User: The target is a response regulator from Rhodanobacter, possibly just one domain of it. Where does this 92-residue minibinder sit?

Target: MACQLHPPERNPSMNSSNTPESKMRTLPSLRILLCEDEQLIRMLLADTLSHKGHHVLEASSTKAALQHDLDSVDVLITDIGLPDGSGVDLAHAVRIRRPNLPVIYATGRADHGLTLDAHSAAVIKPYGAEKLFEAIERVTSLAPSA

Starting binder: DRRRRRLARRIRRLLYQQMRRFLERARRSERRRDEFMRKLRRNALFIRFFFGADALRHGGPHDPDDAHEIRRFFEFFFRMFRRFRRFIRRRR

Modelled complex:
């Protein structure tokens, strides 16, 4: 199905220079810090995100996640339950260095009790790839707002 | 799709490695067996759901090869695990 519905006024045939740009609404390539302790799931997610053109920095624990260059990260995707701590605590630690870094929490509980802000979202496991991509787009503020 | 087949083969290889390590390290611990089975079921559910969300873009339930192969793979592992439980029980 068409996931992008374009209104007719977005068809600028009378301005030929605008046509290629209006059809190439591609998300920018993001550097994604992915913190997931289950090796099989981590591999699946990293492959899927890389196929979408993103660069994935993998981590299997909160300690490993914090060893990456956080200044280069565009979004954190983290499980809530990690072997060495909470993904919530990880997000807080990352945000000491990057105060508004987008965060996506993966949780198995719909009533998760997370405090979300404009730069964070939750996806409920099990989730589809589409839900993950929607969350990424929402928290990275890539929509034209200014 | 060649990428999806490569991914399915990588998932299969990883599952074989996980099962082999578990079988080599199997002990009398029922708790470890239950934990491994819960993990395996959770991962299988996640994989099926994750690929199922893409099914509509690939023609729905008629895009079967990777999802069916992965599902058959999990069914094989669950069957092996049931045999393993019987084996352990008899050695007691």
């Amino acid at each position: 199905m068409a996931c992008q519905l374009h209104p007719p006024e977005r068809n600028p045939s009378m301005n030929s220079s605008n046509t290629p740009e209006s059809k190439m609404r591609t998300l920018p390539s993001l550097r994604i810090l992915l913190c997931e302790d289950e090796q099989l799931i981590r591999m699946l997610l990293a492959d899927t995100l890389s196929h979408k053109g993103h660069h994935v920095l993998e981590a299997s624990s909160t300690k490993a996640a914090l060893q990456h260059d956080l200044d280069s990260v565009d979004v954190l995707i983290t499980d809530i339950g990690l072997p060495d701590g909470s993904g919530v605590d990880l997000a807080h630690a990352v945000r000491i260095r990057r105060p508004n870094l987008p965060v996506i929490y993966a949780t198995g509980r719909a009533d998760h009790g997370l405090t979300l802000d404009a730069h964070s979202a939750a996806v409920i496991k099990p989730y589809g790839a589409e839900k993950l991509f929607e969350a990424i787009e929402r928290v990275t503020s890539l929509a034209p707002s200014a | 799709d060649r990428r999806r087949r490569r991914l399915a083969r990588r998932i299969r290889r990883l599952l074989y490695q996980q099962m082999r390590r578990f079988l080599e390290r199997a002990r009398r611990s029922e708790r470890r067996r239950d934990e491994f089975m819960r993990k395996l079921r959770r991962n299988a559910l996640f994989i099926r759901f994750f690929f199922g969300a893409d099914a509509l873009r690939h023609g729905g339930p008629h895009d079967p090869d990777d999802a069916h192969e992965i599902r058959r793979f999990f069914e094989f592992f669950f069957r092996m695990f049931r045999r393993f439980r019987r084996f352990i029980r008899r050695r007691r």

Expert: Two binder helices lie against the target helix spanning Gln39 to His51. The site also includes the target's loop residues Asp37, Glu38 and Lys125 to Gly128, and helical Ala129 and Glu130. All structures and outcomes here are computed, and none has been tested experimentally. Each step edits the parent, the best binder so far.

User: What do L15N, Q18K and I47F do together?

Expert: Predicted binding is greatly reduced. In the parent, Leu15 on the first helix and Ile47 on the second both rest against target Leu40, while Gln18 grazes target Glu38. The variant has no reliable placement. Adding polarity and bulk around a greasy leucine may be responsible, but the edits cannot be separated.

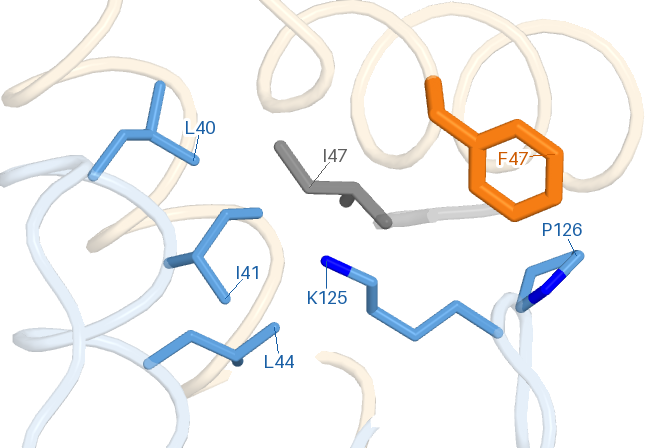
I47F overlaid on the parent's pose near target Leu40, Ile41 and Leu44, with old side chains gray, new ones orange and target residues blue. Only one of the repeated predictions is pictured each time, with dashes for its possible hydrogen bonds; some don't hold up in repeat predictions, and the text doesn't count them.

User: And L7W?

Expert: It ranks worse. The binder's Leu7 lies against target Asp47, and with tryptophan the pose becomes uncertain. The large ring may not fit there.

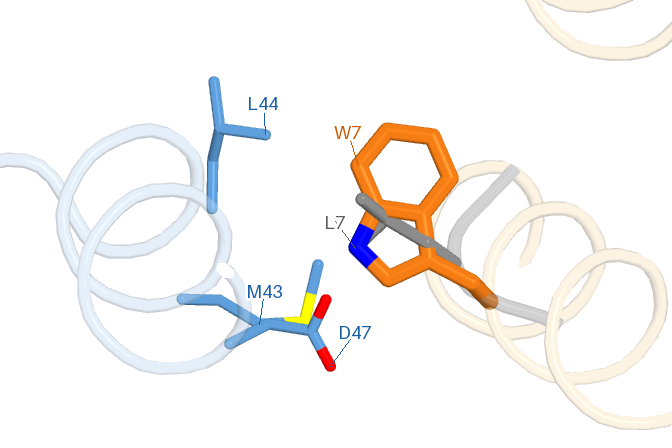
L7W overlaid on the parent's pose beside target Met43, Leu44 and Asp47.

User: How about I11N, D54V and R57V?

Expert: They are predicted to weaken binding sharply, leaving no dependable pose. The binder's Ile11 covers target Leu40 and Met43, whereas its Asp54 and Arg57 only brush target Ala129 and Glu130. Polar asparagine on that hydrophobic patch is a plausible cause, though it is not tested alone.

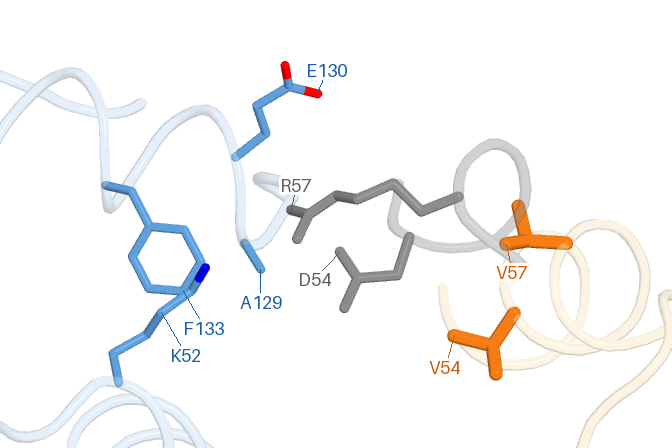
R57V and D54V overlaid on the parent's pose near target Ala129 and Glu130.

User: What happens with R3I, L7A and D54N?

Expert: The variant ranks worse. The parent's Arg3 forms a salt bridge with target Asp47 and a hydrogen bond to target His51. Isoleucine can make neither, and alanine offers Asp47 less surface than Leu7, while position 54 has little contact to lose. The new pose is too uncertain to confirm these explanations.

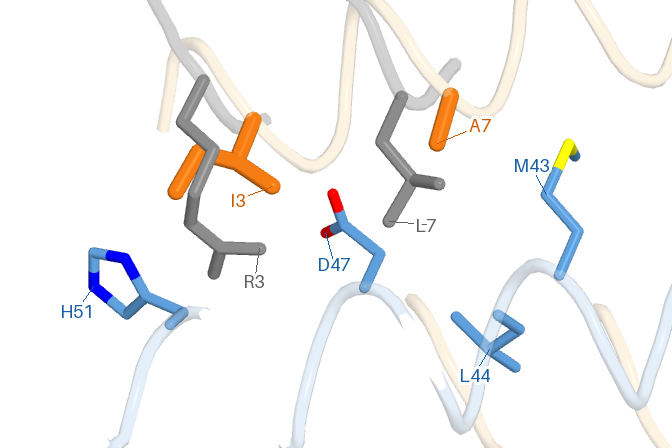
R3I and L7A overlaid on the parent's pose near target Asp47 and His51.

User: K39D with A53Y?

Expert: Predicted binding drops steeply, and no convincing pose emerges. The binder's Lys39 pairs with target Glu38, which aspartate would likely repel. Tyrosine may also crowd target Gly128, where the small Ala53 sits.

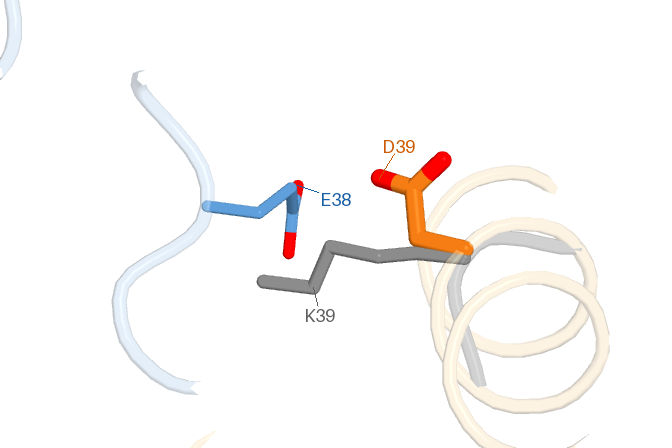
K39D beside target Glu38.

User: What does D54Q do?

Expert: Predicted binding is unchanged. Glutamine settles against target Ala129, which aspartate only skims, but the binder's Ala53 loses its contact with target Gly128. The two may offset each other, and the parent stays.

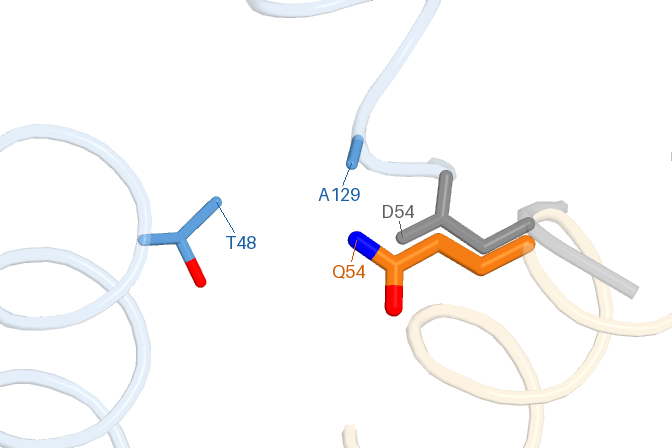
D54Q near target Thr48 and Ala129.

User: And F46L with F49M?

Expert: That pair ranks far worse, with no trustworthy pose. On the second helix, Phe46 bridges target Ile41, Leu44 and Leu45 to Pro126 and Tyr127, and Phe49 lies along the target loop from Pro126 to Gly128. Both replacements are hydrophobic, so ring shape or size may matter at one or both positions.

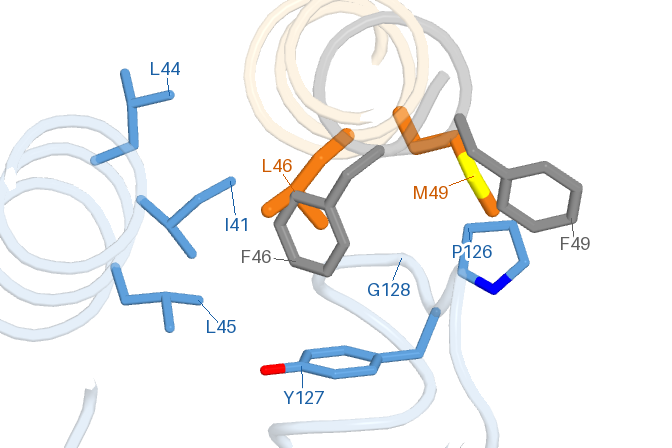
F46L and F49M near target Ile41, Leu44, Pro126 and Tyr127.

User: What about L45F and F50I?

Expert: Predicted binding is much reduced, and the placement becomes unreliable. The binder's Leu45 has no lasting target contact, but its Phe50 nestles among target Leu44, Leu45, Thr48 and Tyr127 to Ala129. Shorter, branched isoleucine may leave that space underfilled, although L45F could contribute.

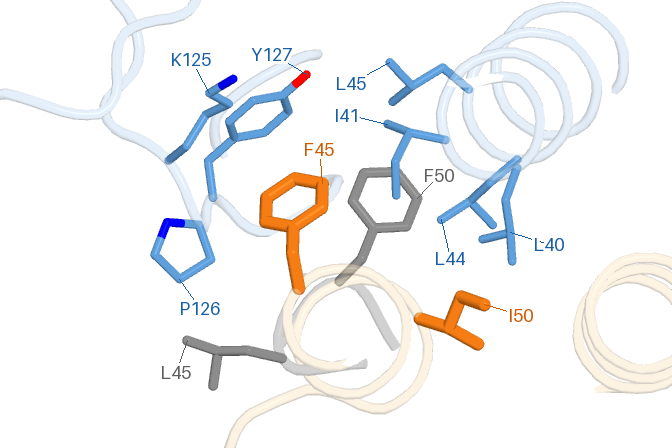
F50I and L45F overlaid on the parent's pose near target Leu44, Leu45 and Tyr127.

User: How does R3F fare?

Expert: It ranks better and becomes the parent. Arginine's salt bridge and hydrogen bond give way to a ring lying across target Asp47, Thr48 and His51. Elsewhere, binder Leu14 gains target Met43 and binder Phe46 gains target Lys125, while binder Ala53 slips from target Gly128. Broad packing seems worth more here than polar bonds, which water can compete for.

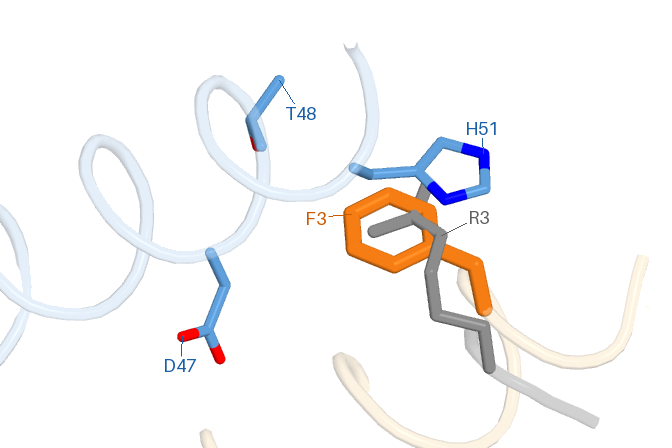
R3F beside target Asp47, Thr48 and His51.

User: What about I11L and K39R?

Expert: They are predicted to strengthen binding, and both are carried forward. Leu11 retains target Leu40 and Met43 and adds Leu44, while Arg39 preserves the salt bridge to target Glu38. Binder Gln18 now meets target Leu40, though binder Phe46 loses target Leu44, Leu45 and Lys125. Leucine's shape may fit the patch better, but either edit could explain the gain.

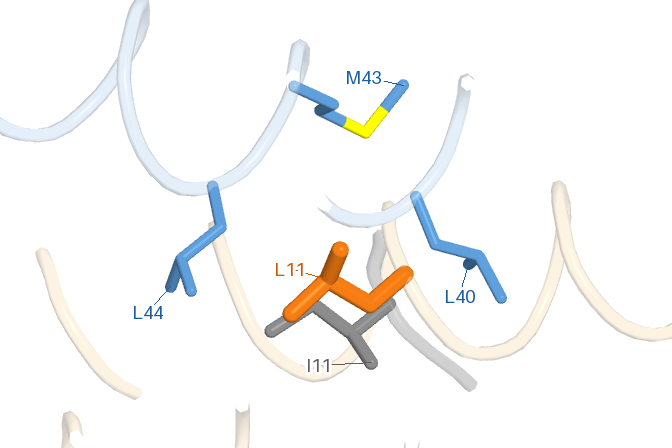
I11L beside target Leu40, Met43 and Leu44.

User: And A53Q?

Expert: It ranks about level with the parent, which stays. Glutamine makes fuller contact with target Gly128 than alanine does, apparently to little effect.

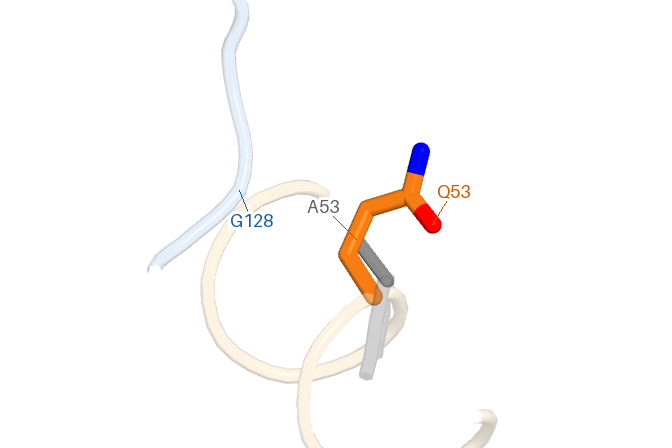
A53Q beside target Gly128.

User: L15A with H58N?

Expert: Predicted binding holds steady, and neither edit is kept. Alanine still reaches target Leu40, and binder position 58 has no consistent contact either way. Leucine's bulk seems dispensable at 15.

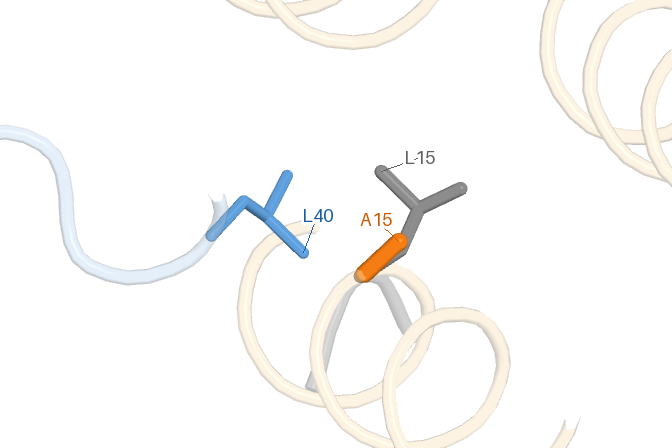
L15A beside target Leu40.

User: What does F49A do?

Expert: The ranking hardly moves, so the parent remains. Alanine keeps target Pro126 but gives up Tyr127 and Gly128, and binder Leu11 loses target Met43. The ring appears optional, which casts suspicion on F46L in the earlier pair, though the parent differs.

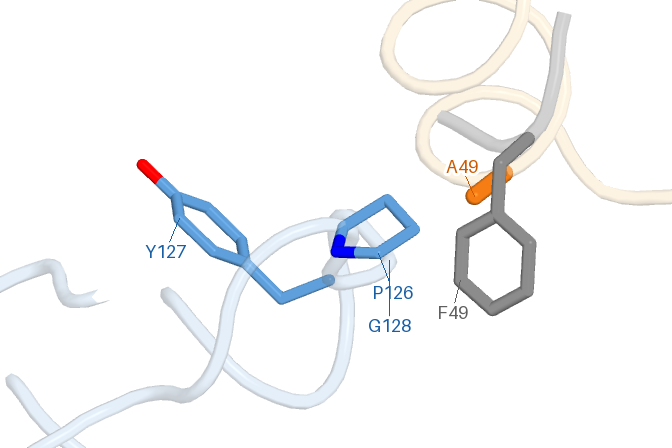
F49A beside target Pro126, Tyr127 and Gly128.

User: How about L7F, L11D and F46H?

Expert: Together they rank far worse, without a credible pose. The parent's Leu7 touches target Leu44 and Asp47, its Leu11 covers target Leu40, Met43 and Leu44, and its Phe46 meets target Ile41, Pro126 and Tyr127. Burying aspartate would be costly, histidine is more polar than phenylalanine, and a ring at 7 may crowd, so each is suspect.

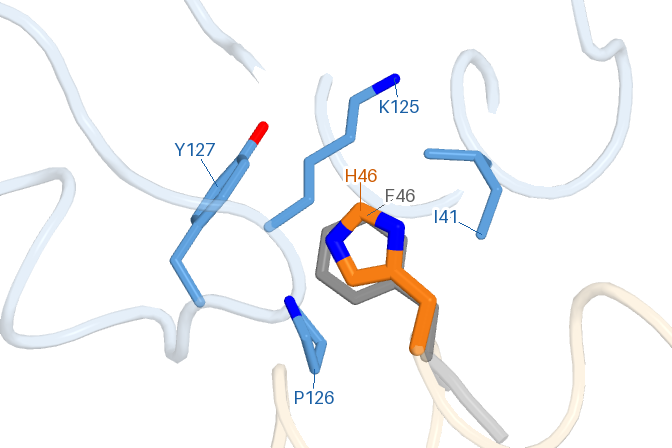
F46H near target Ile41, Pro126 and Tyr127.

User: And F3I, L14R and F49H?

Expert: Predicted binding is heavily reduced. Ile3 only grazes target His51, giving up the ring's contacts with Asp47 and Thr48. Arg14 keeps target Gln39 and Leu40 but loses Met43, and His49 loses target Gly128. Since position 49 tolerates alanine, the first-helix edits are the likelier causes.

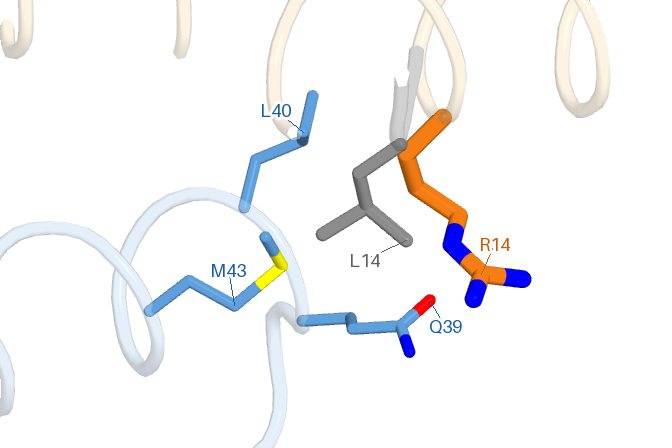
L14R beside target Gln39, Leu40 and Met43.

User: What do Q18M, R42Y and N43Q do?

Expert: Predicted binding is improved, and all three are kept. Met18 adds target Gln39 to its Leu40 contact. Tyr42 leans on target Ile41, where arginine only brushes Glu38. Gln43 retains asparagine's hydrogen bond to target Glu38 and adds bonds to the target backbone at Gln39 and Leu40, perhaps through its longer reach.

Binder Arg39 also gains a salt bridge to target Asp37, and binder Phe46 regains target Leu44 and Lys125. Binder Leu11 loses target Leu44, and binder Phe50 loses target Tyr127. No single edit can be credited.

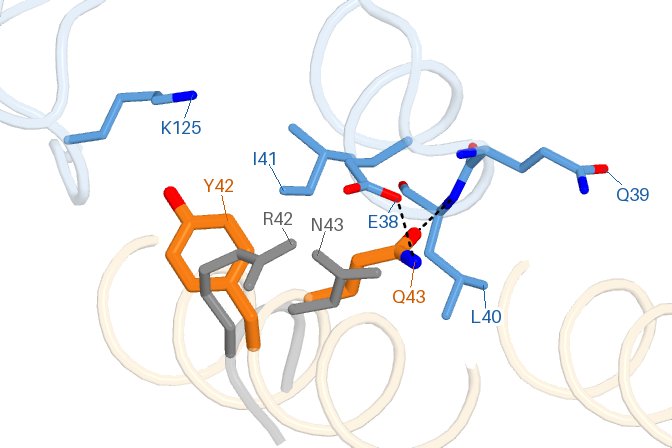
N43Q and R42Y near target Glu38, Gln39, Leu40 and Ile41.

User: Which design is best overall?

Expert: The one carrying R3F, I11L, Q18M, K39R, R42Y and N43Q. It ranks far better than the start, with a confidently predicted interface.

Final binder: DRFRRRLARRLRRLLYQMMRRFLERARRSERRRDEFMRRLRYQALFIRFFFGADALRHGGPHDPDDAHEIRRFFEFFFRMFRRFRRFIRRRR

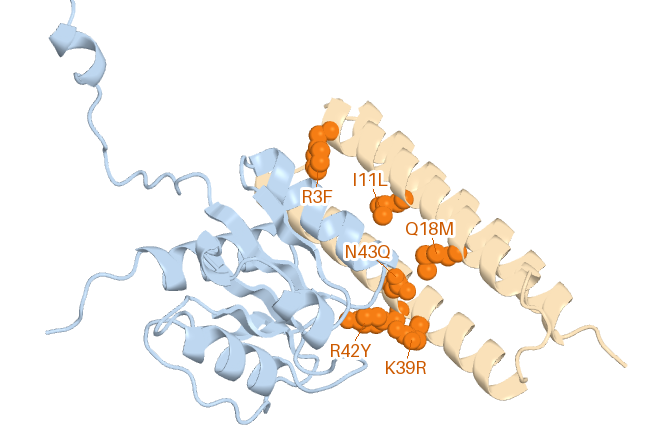
The final complex, with the target pale blue, the binder pale orange and side chains that differ from the start as orange spheres.

User: What does this target want from a binder?

Expert: The predictions favor hydrophobic cover for target Leu40, Ile41, Met43 and Leu44, supplied by binder leucines at 7, 11 and 14 and phenylalanines at 46 and 50. A ring at binder position 3 suits the surface by target His51. Near target Asp37 and Glu38, they favor Arg39 and the hydrogen-bonding Gln43, with Met18 and Tyr42 packing nearby, though these all arrive in combinations. Binder Arg10 and Arg57 pair with target Asp47 and Glu130, but neither is tested alone.

Binder positions 15, 49, 53, 54 and 58 tolerate some change. The predictions argue against tryptophan at 7 and, less certainly because the edits are grouped, against polar or charged residues at 11 and 14, an acid at 39, and replacing the phenylalanines at 46 and 50.